User: The target is a SnoaL-like domain-containing protein from Orbiliaceae, or possibly one domain of it.

Target sequence: MSFPTESCFVSVCNGWDEGLLRHPANKFLHKFEASFAKGTMYSSAEPFGTWHTDDFTYTDELGNTTTGAEAFEKERETYKTFLSEFHHWPLYVIVKETTEGYDCFGHADLYGNYKVPGDKTVTDPEGKSWQFKSSGTWRITYRKDAKQPDGMKMSSMRLFVNALPLAAGAVKREMVPQDAMLLNAY

Starting minibinder: MEKVERKLDDLTIIVLREKVKIDKGNYYLVIIIVKRPGYEDVEVGLIREDDPDADDLFSLVSN

Predicted starting complex, target first:
């Protein structure tokens, strides 16, 4: 699994497949994504500390960084506001082992349905139809924590999200004014 | 504009960056392109010039 001078794990994948999930950081991420998609993230059963170090940071695509228990809340609120359902389909992930844990860089397609009904014109690789498809790239760090069930917690997350397909569909369904969405999406 | 490119099977990952000044802040404008047969994804964002991710992201892709 290691590369010559730095222990890099590289997966070219088709979703959350077996090859991707061999690495524990990617297994953790799969659980994190599932919690995000199900809406159970940060519930009493899965509080902030289930997933994140206390000093967790989130950085958005404009370079704005927020720290702590509310760092990811604005992004979660956006998804919760517009979408009834969504699913990430990873295409590649690179994980580098570090002294403290792992550095991760990955990319996924994002499939989604709005809370407002509409045509499902996009089909994912498993044959399910969705209202829209977008994509995103993440930069995530993990800190090893032997006391945790998965041996780690997420210490930072940076997202580069293609927000235009999401925004366009929301405007088309009259969920936001067109001019407000263009100004706020980026 | 600085560029790194990495081929992984049928995927090509391209990361472009260029220094920009927005208001009084210095950033890298970062463009991430993922290509595969019949498909191209593009994401755009900013990384503060003094953020180590500006170099670390570039390094991760080029390895």
């Amino acid at each position: 699994m290691s590369f010559p001078t730095e222990s890099c794990f590289v997966s070219v994948c088709n979703g959350w497949d077996e090859g991707l999930l061999r690495h524990p950081a990617n297994k953790f991420l799969h659980k994190f994504e599932a919690s995000f998609a199900k809406g159970t993230m940060y519930s009493s059963a899965e509080p902030f500390g289930t997933w994140h170090t206390d000093d967790f940071t989130y950085t958005d695509e404009l370079g704005n960084t927020t720290t702590g228990a509310e760092a990811f809340e604005k992004e979660r609120e956006t998804y919760k506001t517009f979408l009834s359902e969504f699913h990430h389909w990873p295409l590649y992930v690179i994980v580098k082992e570090t002294t403290e844990g792992y550095d991760c860089f990955g990319h996924a397609d994002l499939y989604g349905n709005y809370k407002v009904p509409g045509d499902k014109t996009v089909t994912d690789p498993e044959g399910k139809s969705w209202q829209f498809k977008s994509s995103g790239t993440w930069r995530i760090t993990y800190r090893k924590d032997a006391k945790q069930p998965d041996g780690m917690k997420m210490s930072s997350m940076r997202l580069f999200v293609n927000a235009l397909p999401l925004a366009a569909g929301a405007v088309k369904r009259e969920m936001v004014p067109q001019d407000a969405m263009l100004l706020n999406a980026y | 504009m600085e560029k790194v490119e990495r081929k992984l099977d049928d995927l090509t990952i391209i990361v472009l960056r260029e220094k920009v000044k927005i208001d009084k802040g210095n950033y890298y404008l970062v463009i991430i392109i993922v290509k595969r047969p019949g498909y191209e994804d593009v994401e755009v964002g900013l990384i503060r010039e003094d953020d180590p991710d500006a170099d670390d992201l570039f390094s991760l892709v080029s390895n």

Where does the binder sit?

Advisor: Mostly against the target's strands. Its own strands cover target Tyr92, His107, Ser135, Thr137 and Phe160, while its helix lies by Phe105, Arg139 and Arg158. Every structure here is a model, and every outcome a prediction drawn from it, with nothing measured. Each mutant is compared with the baseline, the best binder so far.

User: What happens with Asp41→Ile, Glu43→Gln and Asp53→Asn in the binder?

Advisor: Predicted affinity decreases sharply, and no reliable pose emerges. In the baseline, Asp41 hydrogen-bonds to target His107, Glu43 to Ser135 and Thr137, and Asp53 forms salt bridges with Arg139 and Arg158. Removing these carboxylates together may cost too much polar anchoring, but no single edit can be blamed.

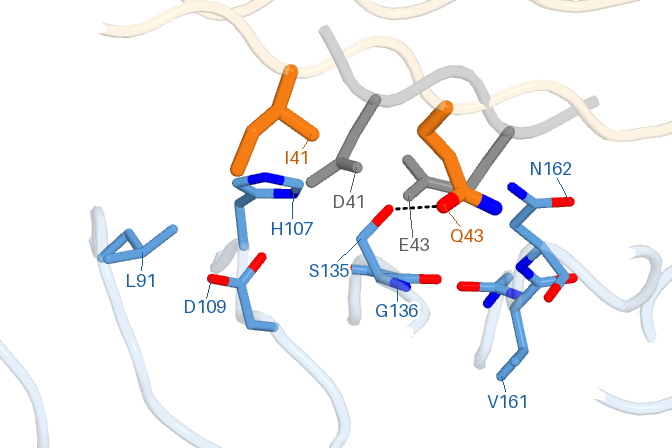
Glu43→Gln and Asp41→Ile near target His107 and Ser135, with old side chains gray, new ones orange and target residues blue. Here and below, any dashes link polar atoms that lie close in one sampled model; some don't hold up in repeat predictions, and the text doesn't count them.

User: And Asp41→Glu alone?

Advisor: This mutant ranks higher and becomes the baseline. The longer side chain trades its hydrogen bond to target His107 for bonds to Ser135 and Asn162, though it remains near the like-charged Asp109. Binder Tyr39 now bonds to His107, while binder Arg36 loses its salt bridge to Asp109. The extra reach probably allows a better arrangement of this polar patch.

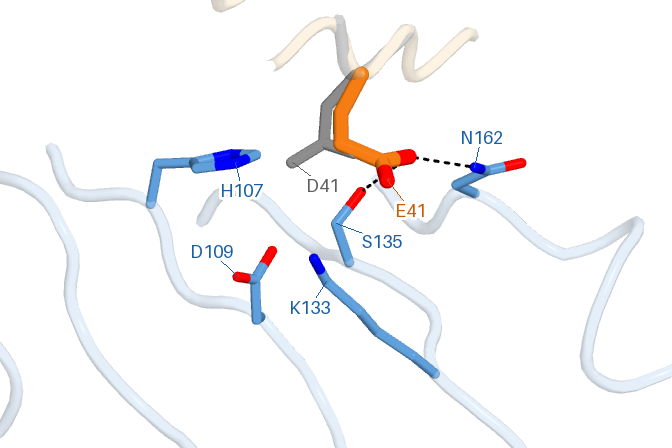
Asp41→Glu with target His107, Asp109, Ser135 and Asn162.

User: What about Val44→Lys with Leu60→Ile?

Advisor: The pair is predicted to be advantageous, and both edits carry forward. Position 44 only grazes the target either way. On the helix, Ile60 keeps leucine's packing against target Ile94 and Phe105 but shifts from Lys96 and Arg139 toward Asp103 and Cys104. Its branched shape may fit there better, although neither edit is tested alone.

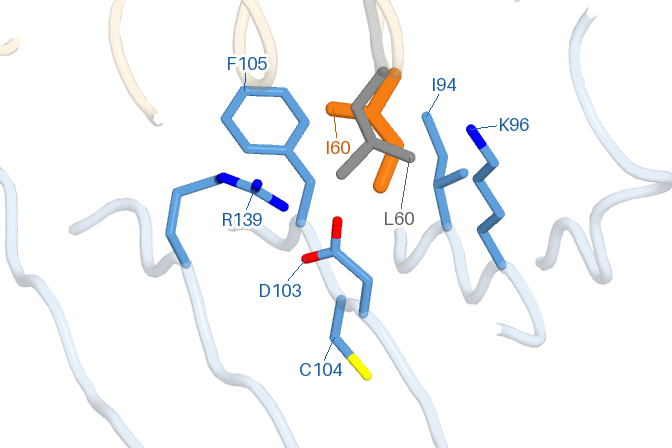
Leu60→Ile among target Ile94, Lys96, Asp103, Cys104, Phe105 and Arg139.

User: How does Tyr27→Trp fare?

Advisor: It is predicted to be tolerated, with no real gain, so Tyr27 stays. Tyrosine brushes target Leu62, whereas the larger ring rests on Gly63, and binder Lys44 gains a backbone hydrogen bond to target Val161. Added bulk at this edge seems to matter little.

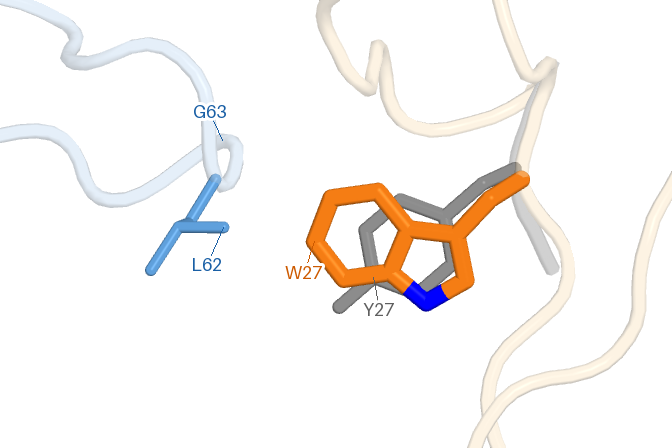
Tyr27→Trp beside target Leu62 and Gly63.

User: What does Asp53→His do?

Advisor: The calculation disfavors it. Aspartate pairs with target Arg139 and Arg158, but histidine, usually neutral, hardly reaches Arg139. Binder Asp56 picks up a salt bridge to Arg139, apparently without making up the loss. These arginines seem to want a negative charge at 53, so Asp53 remains.

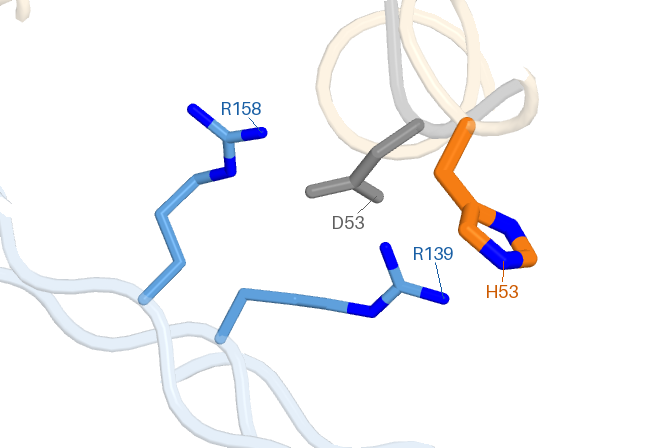
Asp53→His with target Arg139 and Arg158.

User: And Ile13→Asp together with Leu57→Ile?

Advisor: This mutant ranks far lower, with no dependable placement on the target, and is dropped. Ile13 normally packs against target Tyr92, and Leu57 against Phe105 and Arg139. Burying a carboxylate against an aromatic ring is a plausible cost, but branching near the backbone could also unsettle the helix at 57.

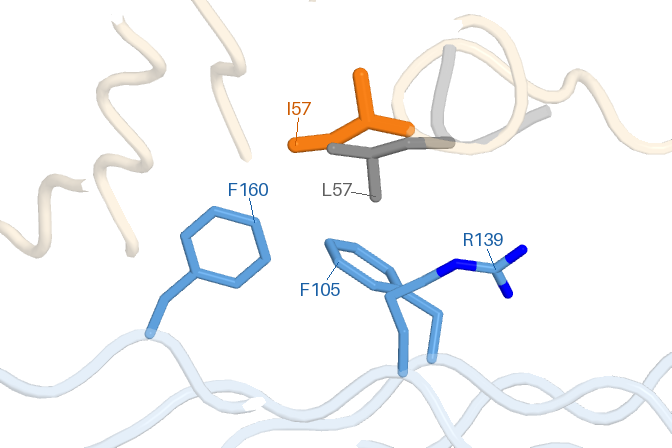
Leu57→Ile laid onto the baseline pose, near target Phe105, Arg139 and Phe160.

User: How about Tyr39→Arg?

Advisor: Predicted affinity decreases, so Tyr39 is kept. Tyrosine packs against target Leu91 and Asp109 and hydrogen-bonds to His107 and Asp109. Arginine makes a salt bridge to Asp109, but gives up the other contacts and approaches the positive Lys133. A ring with a hydroxyl appears to suit this mixed surface better than a charge.

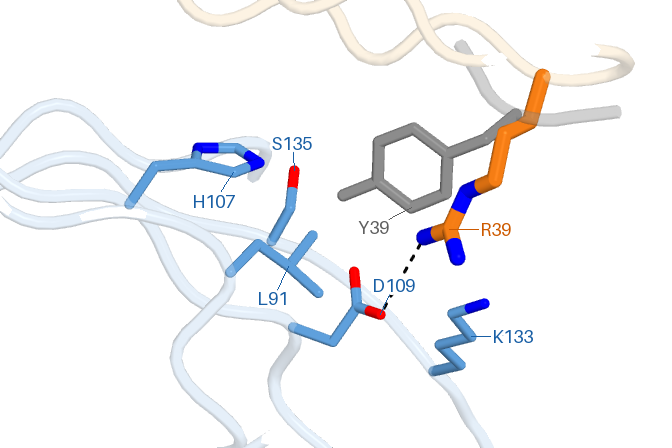
Tyr39→Arg with target Leu91, His107, Asp109 and Lys133.

User: What comes of Leu8→Phe, Leu11→Gln and Asp51→Ser?

Advisor: Together they are predicted to be severely damaging, leaving no trustworthy pose, and none is kept. Leu8 lies against target Val10, Val12 and Tyr92, Leu11 against Leu91 and Tyr92, and Asp51 pairs with Arg158. Crowding, polarity in a greasy patch and a lost charge could each contribute.

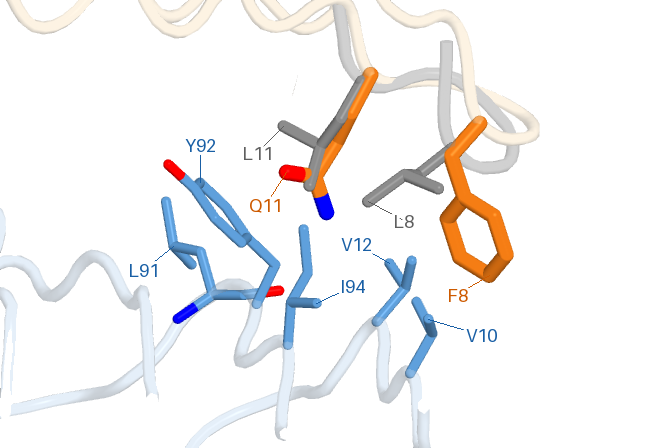
Leu8→Phe and Leu11→Gln laid onto the baseline pose, by target Val10, Val12, Leu91 and Tyr92.

User: And Leu8→Asp with Asp51→Pro?

Advisor: The calculation strongly disfavors this mutant, and its placement is uncertain. Aspartate would bring charge to target Val10 and Val12, while proline would stiffen the binder's loop and forfeit the salt bridge to Arg158. As both positions again change together, their effects cannot be separated. The baseline stands.

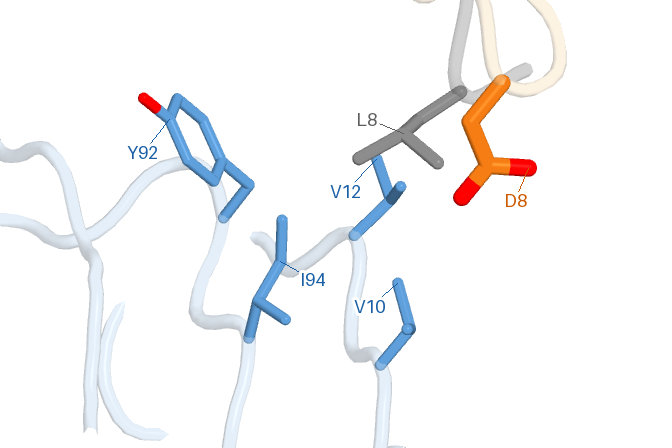
Leu8→Asp laid onto the baseline pose, near target Val10, Val12, Tyr92 and Ile94.

User: What about Glu41→Phe, Glu43→Asp and Arg48→Asn?

Advisor: The combination ranks lower and is set aside. Phe41 packs along target Lys133, Ser134 and Ser135 but cannot make glutamate's hydrogen bonds to Ser135 and Asn162. Asp43 retains the bonds to His107, Ser135 and Thr137, and position 48 stays peripheral. That points tentatively toward position 41.

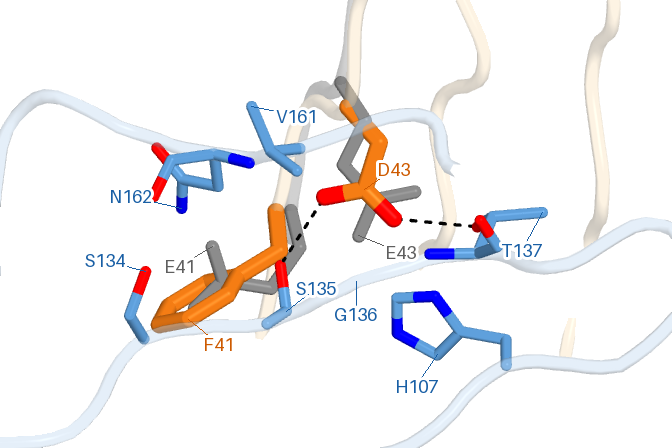
Glu43→Asp and Glu41→Phe with target His107, Ser135, Thr137 and Asn162.

User: What happens with Glu43→Arg?

Advisor: Predicted affinity decreases steeply, with no convincing pose, so the edit is rejected. Glu43 hydrogen-bonds to target His107, Ser135 and Thr137 while nestling against Gly136, Phe160, Val161 and Asn162. Arginine is probably too long for that space, and its positive head cannot accept hydrogen bonds.

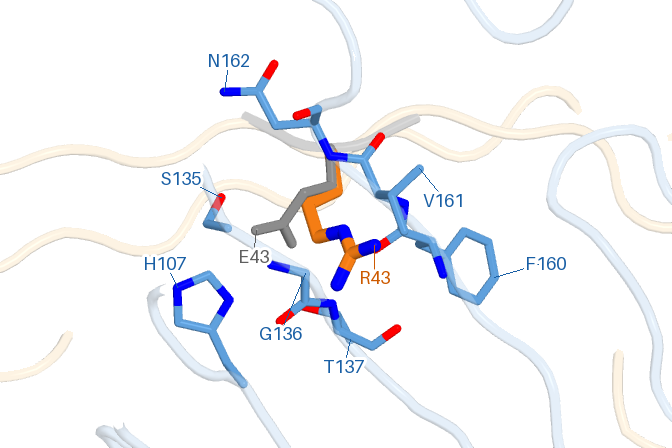
Glu43→Arg laid onto the baseline pose, among target His107, Ser135, Thr137 and Phe160.

User: And Glu43→Asn?

Advisor: It is favored by the calculation and joins the baseline. Asparagine keeps the hydrogen bonds to target His107, Ser135 and Thr137, and bonds to the backbone of Thr137 instead of Gly136. A compact amide may satisfy these partners without the cost of burying a charge. The earlier glutamine and aspartate came with other edits, so the roles of size and charge remain unclear.

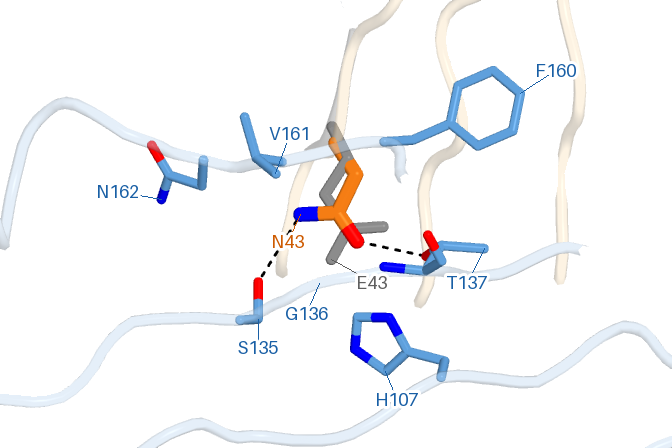
Glu43→Asn with target His107, Ser135, Gly136 and Thr137.

User: How do Ile14→Thr, Glu40→Phe and Ser59→Ala fare?

Advisor: They are predicted to be advantageous as a set, and all carry forward. None of the new residues touches the target consistently, and Ser59 only skimmed target Lys96. Elsewhere, binder Ile13 gains packing on target Phe105, while Glu41 and Lys44 lose hydrogen bonds to target Asn162 and Val161. The contacts offer no clear explanation.

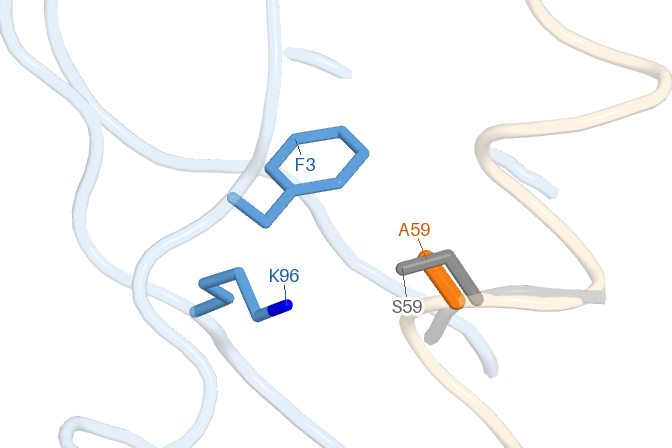
Ser59→Ala with target Phe3 and Lys96.

User: What about Lys35→Arg, Asn43→Ser and Asp56→Glu?

Advisor: This mutant ranks about level, so the baseline is unchanged. Ser43 still hydrogen-bonds to target Thr137 but no longer to His107 or Ser135. Position 35 stays clear of the target, and Glu56 comes near the like-charged target Asp103. A small polar residue seems acceptable at 43, though renewed contacts from binder Leu8 and Lys44 could mask a cost.

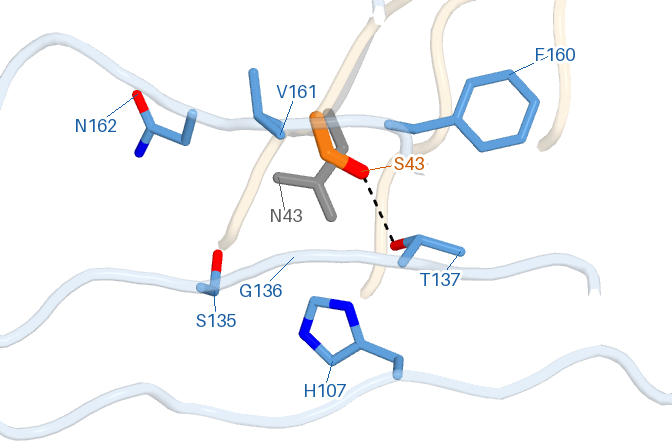
Asn43→Ser with target His107, Ser135, Thr137 and Phe160.

User: And Arg36→Tyr?

Advisor: It is predicted to be damaging, and Arg36 stays. Arginine has little contact with target Leu91 in this baseline, whereas tyrosine packs against it. Binder Leu8 gains contact with target Tyr92, but binder Ile32 loses Phe105. These mixed changes do not readily explain the decline.

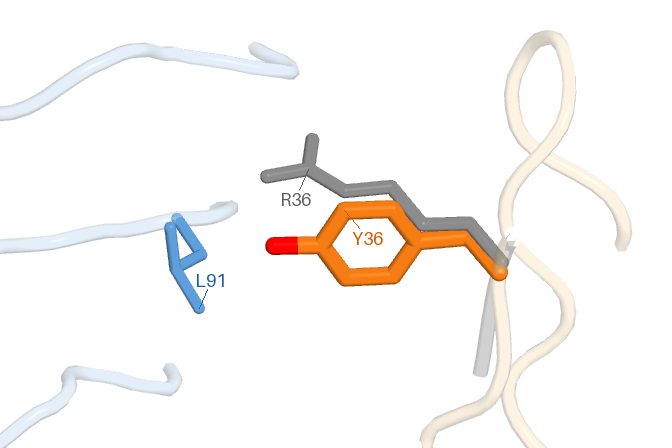
Arg36→Tyr beside target Leu91.

User: What does Asp51→Glu do?

Advisor: It ranks lower and is not adopted. Both acids form a salt bridge with target Arg158, and the mutant even adds hydrogen bonds through the backbones of binder Lys44 and Leu46. The contacts therefore give no reason, though a longer, more flexible side chain may cost more to hold in place.

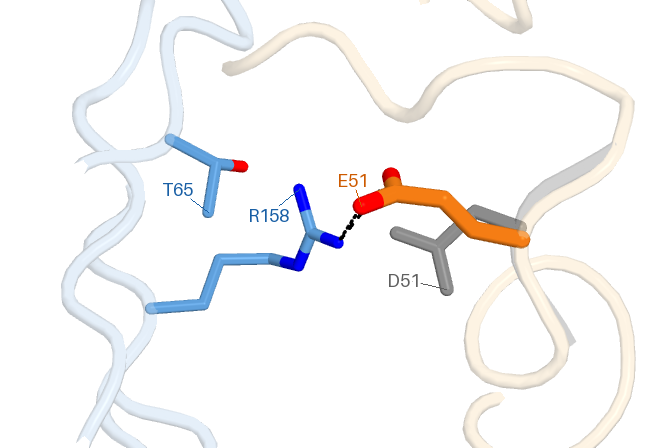
Asp51→Glu with target Thr65 and Arg158.

User: How about Ile47→Gln?

Advisor: Predicted affinity decreases greatly, so Ile47 remains. Isoleucine packs against target Arg158 and Phe160, while glutamine keeps only Arg158. Binder Asp53 also loses its salt bridge to Arg158, and binder Ile13 its contact with target Phe105. A hydrophobic side chain here probably both covers Phe160 and steadies the neighboring charge pair.

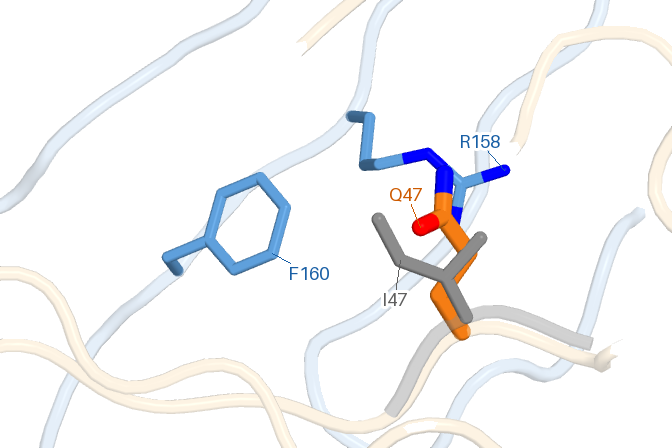
Ile47→Gln with target Arg158 and Phe160.

User: And Arg48→Glu?

Advisor: It is predicted to be tolerated but brings no benefit, so Arg48 stays. Either residue makes only glancing contact with target Gly63, which is probably why reversing the charge matters so little.

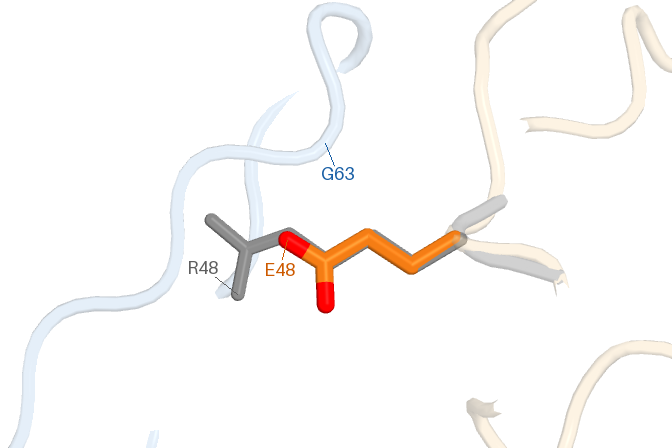
Arg48→Glu beside target Gly63.

User: Which design comes out best?

Advisor: The one combining Ile14→Thr, Glu40→Phe, Asp41→Glu, Glu43→Asn, Val44→Lys, Ser59→Ala and Leu60→Ile. It ranks far higher than the start, and its interface is modeled with confidence.

Final sequence: MEKVERKLDDLTITVLREKVKIDKGNYYLVIIIVKRPGYFEVNKGLIREDDPDADDLFAIVSN

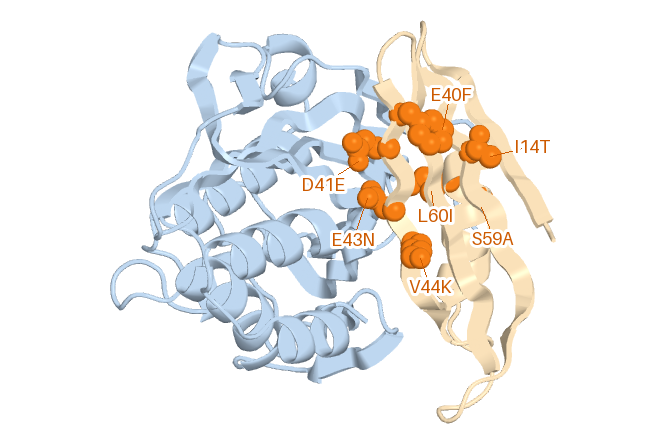
The whole final complex, with the target pale blue, the binder pale orange and side chains that differ from the start as orange spheres.

User: So what does this target want from a binder?

Advisor: The predictions favor hydrophobic cover around a polar center. Binder Ile47 on target Phe160 has the clearest support, and Ile32 shares that ring. Binder Leu8, Leu11 and Ile13 cover target Val10, Val12 and Tyr92, while Leu57 and Ile60 rest on target Phe105, though these positions change only in combinations.

In the center, the calculation prefers asparagine at binder position 43 for target His107, Ser135 and Thr137, glutamate at 41 for Ser135, and tyrosine at 39 for His107 and Asp109. It also favors aspartate at binder position 51, facing target Arg158, and at 53, facing both Arg139 and Arg158. Binder positions 27 and 48 appear permissive.

The predictions argue against arginine at 39 or 43, tyrosine at 36, a longer acid at 51, loss of the charge at 53, and polar replacements for hydrophobic contacts, most clearly at 47.